User: The target is an Activator of Hsp90 ATPase homologue 1/2-like C-terminal domain-containing protein from Actinomycetes.

Target sequence: MTTTETTAQTIRIAIRATPERVWQALTDGDVTPSYYLGFEAHYDDLTPGAPYSYTAGGGDMITGEVLEADAGRQLRSTFNGHWDPAVAELPESVVTFGIQDPFMPMPGVTVLTCRHEGLPDTEIAHHLEIGWVSILSGLKTLLETGQPMSGPRA

Starting minibinder: MTFSERAGLLMYALRVAFFEIPSLSKKELREVAAEIRRVIAEKGKDYTDDMLKALRNIAKKLEAQ

Predicted starting complex, target first:
């Protein structure tokens, strides 16, 4: 048996923002395009079993269902990517956003963890991790400055 | 096309459509849309249907500016 049967990707950042603002940015489709690679989130119903999607240009980029939504604390959902044939061949996976206080007291700071589980240890799956780095970096920039991160690379 | 090349076109198209419309001229926006349409015409078989829908709609949005 190899160690590549399934893996977990974990990225953790600290953001100068309230848990409520982080939660809103994760779930509000008016906000997500500014940091989430231009994708618009559709969480019509934040209850276990409810479908969700992220779209771009009306195309489904990500689909799945909500597994847990504890406002301001945790959003857990299944993940099925559609933007590329190689991504579409990946098995359904699970993404968990955890919103926590910092271990060390840091007033005004929220820790956000993105954990993506159930992916094979392949090059295509590794590209998803790079995407999460960009997404979380963009979220931090947006919430701390009020401006999208895209400026330096535009 | 490679994975990186396909991902690159989508990210470029989305960056222009979401972030750069206010700062580009109508001519520049139409040039971006033309590039998107050219790649679709030449390499569209390498993309998923959802991706093609997204790219076509993005090109249309840029052309309408």

Advisor: Every structure and outcome here is a computed prediction, not a laboratory measurement.

User: Is the binder worse after the mutation A7F?

Advisor: No, it is predicted to bind better, and becomes the incumbent. Ala7 has no stable contact, whereas Phe7 reaches the target's Trp83 and His127. The ring probably fills space that a methyl group leaves empty.

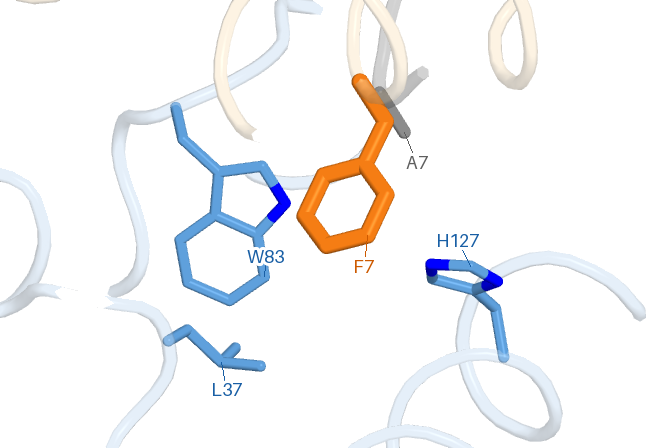
A7F beside target Leu37, Trp83 and His127, with the old side chain gray, the new one orange and target residues blue. These views use one predicted model apiece and draw its polar contacts as dashes; the text follows the consensus of the predictions, so the two can differ.

User: Is the F19Y variant stronger or weaker than the incumbent?

Advisor: Neither; predicted binding is equivalent, so Phe19 stays. Both rings lie against the target's Pro148, Gly151 and Pro152. Tyrosine adds hydrogen bonds to the target backbone at Pro33 and Ser34, which may only repay the cost of stripping water from its hydroxyl.

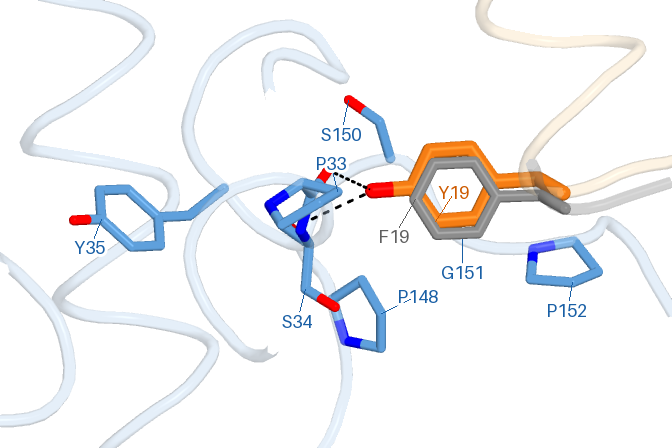
F19Y with target Pro33, Ser34, Pro148 and Pro152.

User: Is F3H/R15L worth synthesizing for tighter binding?

Advisor: No, it is predicted to bind worse. His3 hydrogen-bonds to target Trp83 but loses phenylalanine's contacts with Val87 and His127. Leu15 gives up arginine's faint contact with target Gly151 and Arg153. Lost packing at position 3 is a plausible cause, though either mutation could contribute.

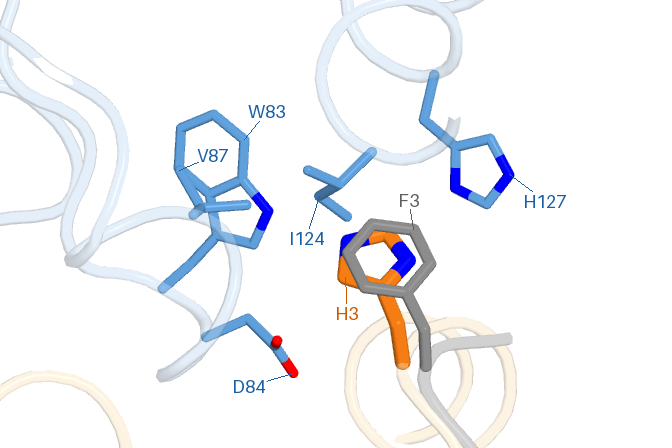
F3H with target Trp83, Val87 and His127.

User: Tell me plainly whether F7T/F19V helps or harms.

Advisor: It harms predicted binding. Thr7 only grazes target Trp83 and Asp84, and Val19 only brushes target Ser150. Both smaller side chains give up aromatic packing, which probably explains their joint result.

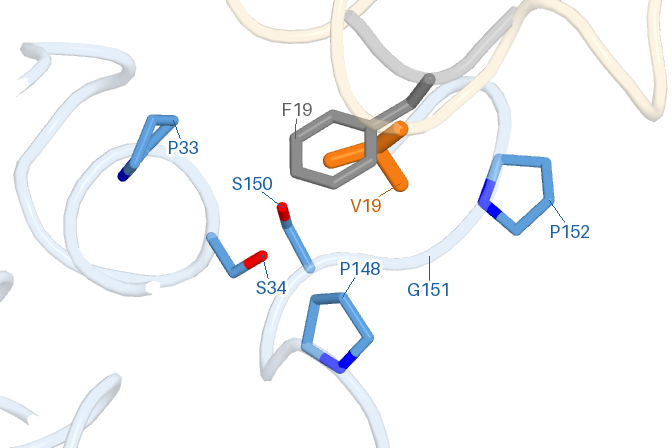
F19V with target Ser34, Pro148, Ser150 and Pro152.

User: Does D46L make the binder less sticky toward the target?

Advisor: No, it is modelled as equally sticky, so Asp46 stays. Either side chain at this helix 2 position merely skims target Pro85, apparently too lightly for its chemistry to matter.

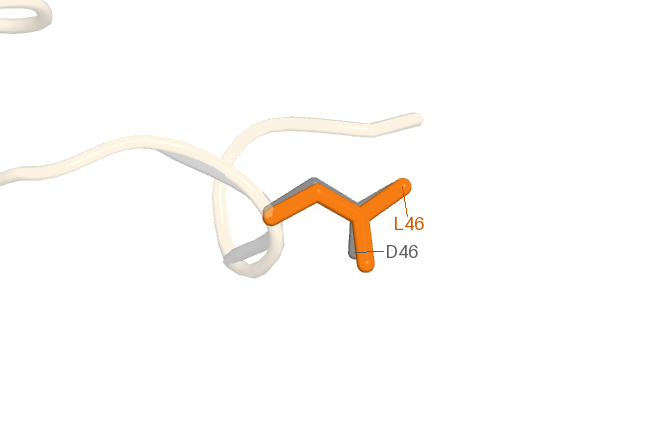
D46L, with no target residue near enough to draw.

User: Is the binder worse after A54S?

Advisor: No, predicted binding is about the same, and Ala54 stays. Alanine sits lightly against target Ala56, Gly57, Gly59 and Met61. The similarly small serine hydrogen-bonds to the backbone of Ala56, without evident benefit.

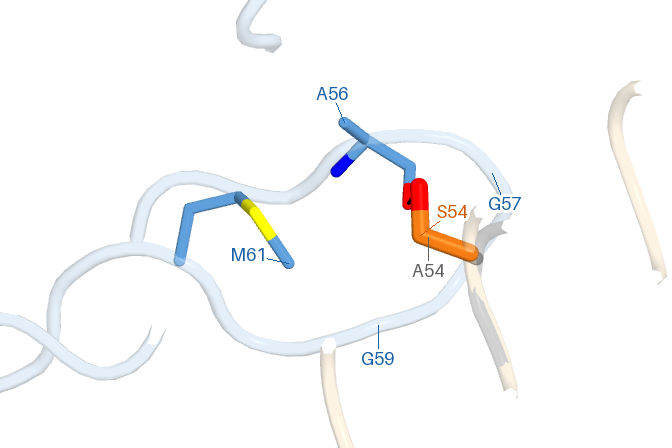
A54S with target Ala56, Gly57, Gly59 and Met61.

User: Which describes F3L, stronger or weaker?

Advisor: Neither; it is computed to bind equivalently, so Phe3 stays. Leucine keeps target Asp84 but loses Val87, Ile124 and His127. New contacts elsewhere may compensate, including binder Phe7 against target Leu37 and Phe39.

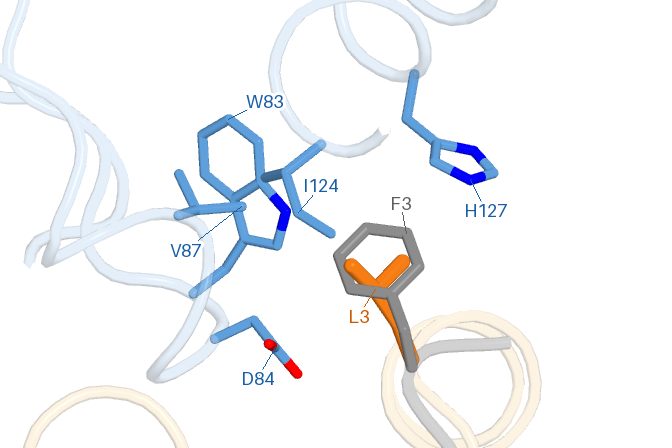
F3L with target Asp84, Val87, Ile124 and His127.

User: Is M51T worth making if I want tighter binding?

Advisor: Yes, it is predicted to bind far better, and becomes the incumbent, retaining A7F. Met51, in helix 3, only grazes target Met61 and Trp83, while threonine hydrogen-bonds to the Trp83 backbone. A short polar side chain probably anchors this spot better than a long flexible one. Binder Met11 also gains contact with target Phe39.

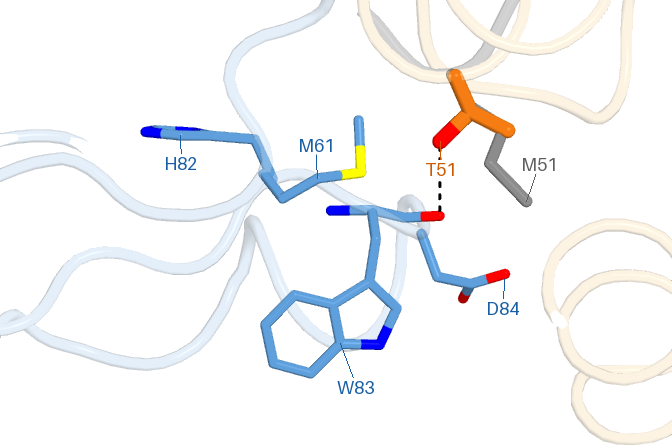
M51T with target Met61, His82, Trp83 and Asp84.

User: Does L24K help or harm?

Advisor: Neither, really, in the prediction, so Leu24 stays. Neither leucine nor lysine at this binder loop position makes lasting contact with the target.

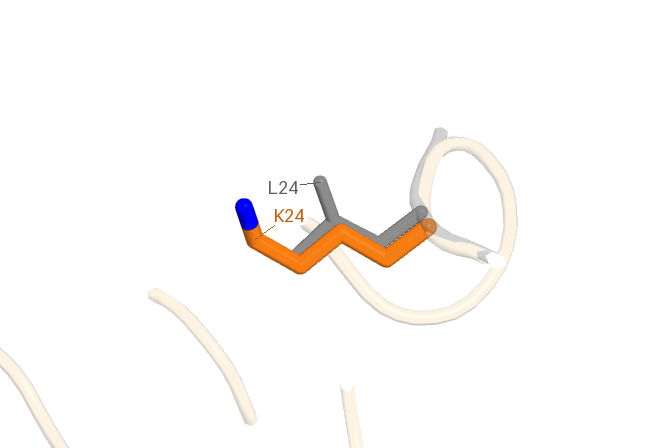
L24K, with no target residue close enough to show.

User: Does the binder become less sticky with T48W?

Advisor: Yes, far less sticky by prediction. Thr48, in a binder loop, hydrogen-bonds to the backbone of target His82 and nestles against Asp84 and Pro85. With tryptophan, the binder cannot be placed reliably. The ring may be too bulky, but there are no dependable new contacts to interpret.

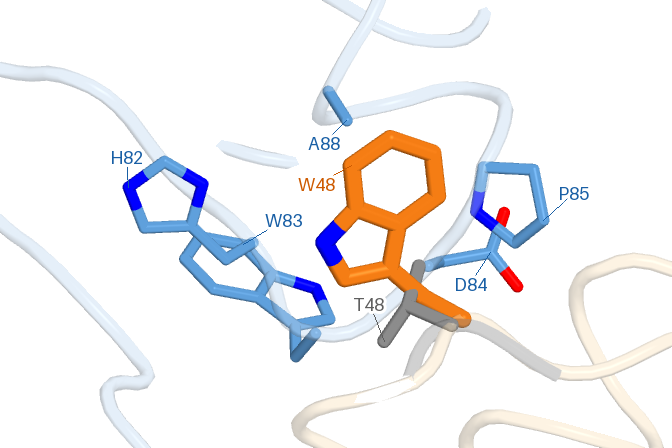
T48W with target His82, Asp84 and Pro85.

User: Is T48K worse than the incumbent?

Advisor: Yes, it is predicted to bind far worse. Lysine trades threonine's hydrogen bond and packing for contact with target Ala88. The binder shifts, and its Phe3 leaves target Asp84, Ile124 and His127. Both replacements suggest that this spot needs threonine's compact shape and hydroxyl.

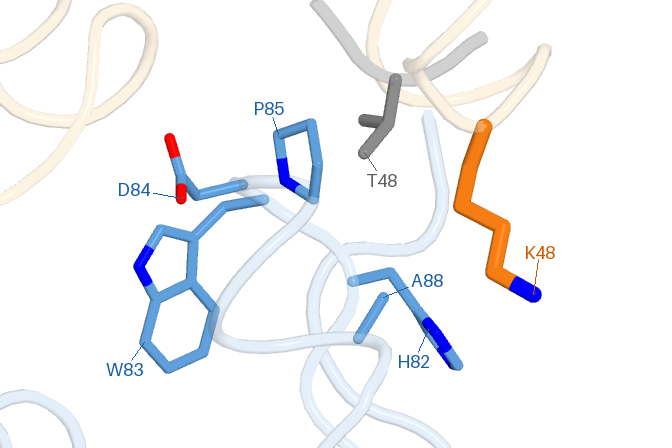
T48K with target His82, Pro85 and Ala88.

User: Is D50S/A54F a stronger binder or a weaker one?

Advisor: A far weaker one, as modelled. Ser50 keeps the backbone hydrogen bond to target Asp60 and removes a like-charge pairing, but loses packing there. Phe54 presses against target Ala56 and Met61, while binder Met11 and Leu14 lose contacts. The ring may wedge the surfaces apart, though this trial cannot separate the mutations.

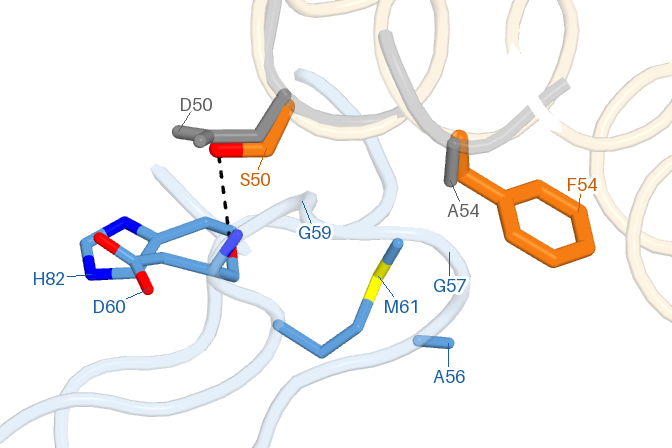
D50S/A54F with target Ala56, Asp60 and Met61.

User: Would F3Y/F18V be worth synthesizing?

Advisor: Likely yes; it is predicted to bind better, and both mutations join the incumbent. Tyr3 keeps the ring's contacts with target Asp84, Ile124 and His127, adds Val87, and hydrogen-bonds to Trp83. Val18 touches target Pro33, as phenylalanine does. Combining packing with a hydrogen bond may be the advantage, but neither mutation is tested alone.

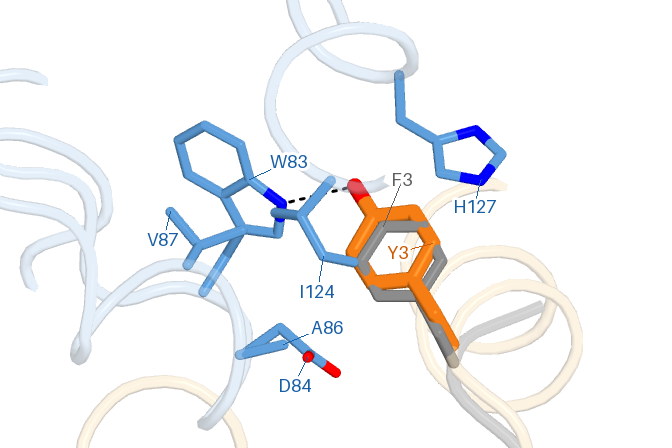
F3Y with target Trp83, Val87, Ile124 and His127.

User: Plainly, does N57T help or harm?

Advisor: Neither; expected binding is unchanged, and Asn57 stays. Both side chains touch target Gly57 and hydrogen-bond to its backbone, so threonine seems to do the same job.

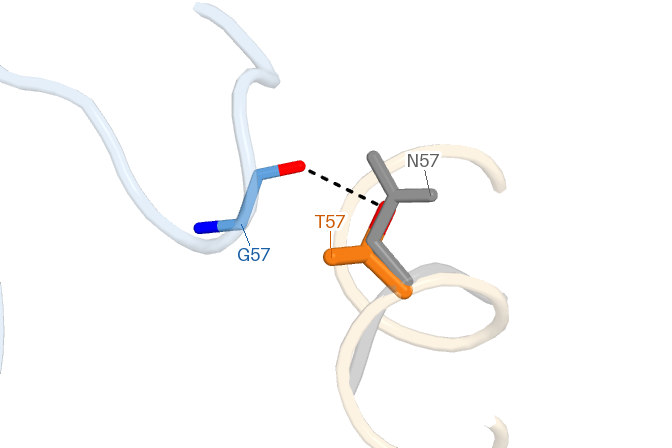
N57T with target Gly57.

User: Is the binder less sticky with F19Q/A54V?

Advisor: Yes, it is predicted to be less sticky. Gln19 only skims the target patch around Ser34, Pro148 and Pro152 that phenylalanine covers. Val54 adds contact with target Gly59 and Met61, while binder Asp50 loses its hold on target Asp60. Lost ring packing and crowding could both contribute.

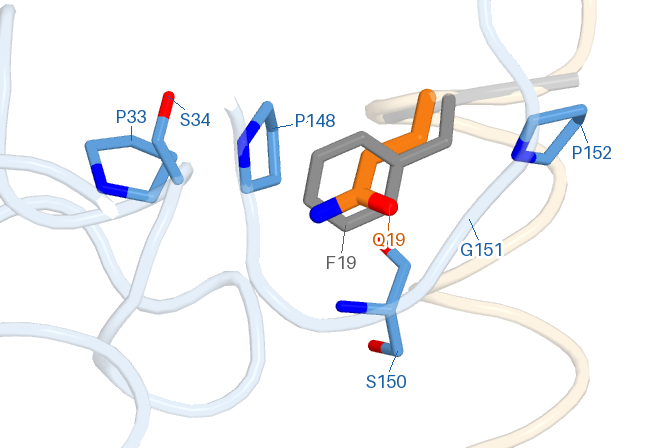
F19Q with target Ser34, Pro148 and Pro152.

User: Does K53Q leave the binder worse off?

Advisor: No, predicted binding is about the same, so Lys53 stays. Glutamine loses packing against target Gly58 and Gly59 but preserves the hydrogen bond to the Gly58 backbone, which may matter more.

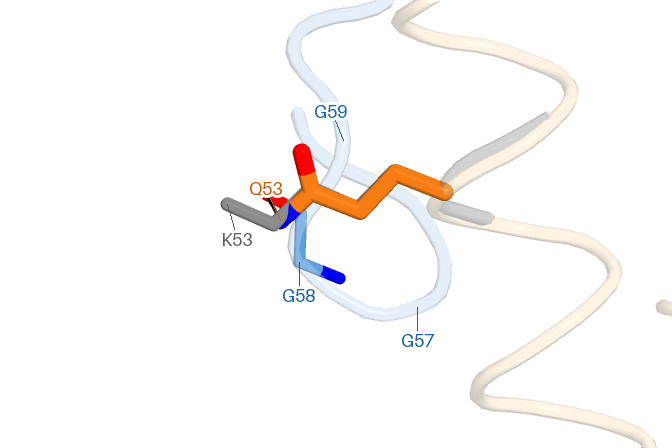
K53Q with target Gly57, Gly58 and Gly59.

User: Is A54Q stronger or weaker than the incumbent?

Advisor: Far weaker, according to the prediction. Glutamine exchanges alanine's contact with target Ala56 for Gly57 and Met61. Binder Asp50 loses its hydrogen bond to target Asp60, and binder Val18 and Phe19 also lose contacts. Since serine is tolerated here, size is the likely problem.

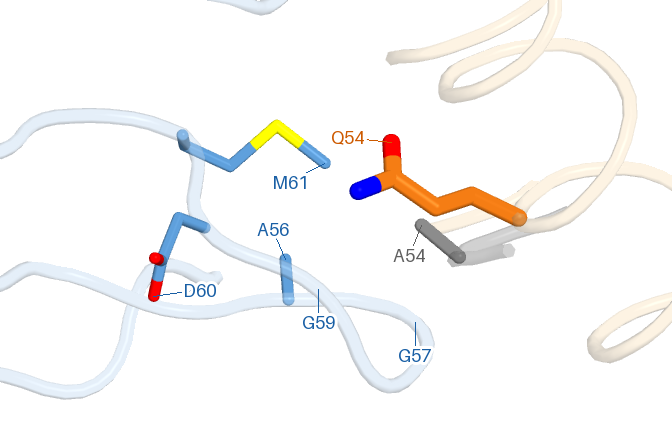
A54Q with target Ala56, Gly57, Asp60 and Met61.

User: Should I synthesize Y3H/K53H for tighter binding?

Advisor: No, it is expected to bind worse. His3 hydrogen-bonds to target His127 instead of Trp83 and loses Val87. His53 still touches target Gly58 but no longer bonds to its backbone. Either change could account for the decline.

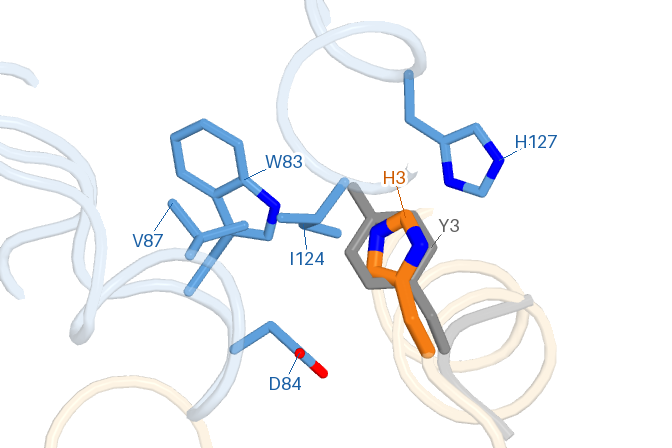
Y3H with target Trp83, Val87 and His127.

User: Which design is best overall, and what does this target want from a binder?

Advisor: The best carries F3Y/A7F/F18V/M51T. It is predicted to bind far better than the start, with a confidently modelled interface.

Final sequence: MTYSERFGLLMYALRVAVFEIPSLSKKELREVAAEIRRVIAEKGKDYTDDTLKALRNIAKKLEAQ

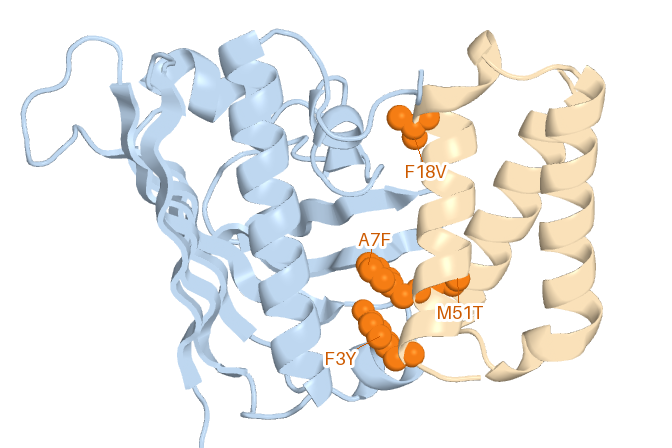
The final complex, with the target pale blue, the binder pale orange and side chains that differ from the start as orange spheres.

On binder helix 1, the predictions favor aromatic rings: Phe7 against target Trp83, and phenylalanine or tyrosine at 19 against the target loop around Pro148 and Pro152. Tyr3, bonded to target Trp83, is favored together with Val18. Binder Met11 and Leu14 cover target Phe39, and binder Arg6 forms a salt bridge with target Asp84, though no trial varies them.

Along helix 3 and the loop before it, the predictions favor polar side chains that hydrogen-bond to the target backbone. Binder Thr48 and Thr51, reaching target His82 and Trp83, matter most clearly. Position 53 accepts lysine or glutamine, 57 accepts asparagine or threonine, and 54 does best as small as alanine or serine.

They disfavor long or bulky residues at binder positions 48 and 54, as well as the paired mutations that put histidine at 3 or remove the rings at 7 or 19. The mutations at 24 and 46, with little or no target contact, offer no predicted gain.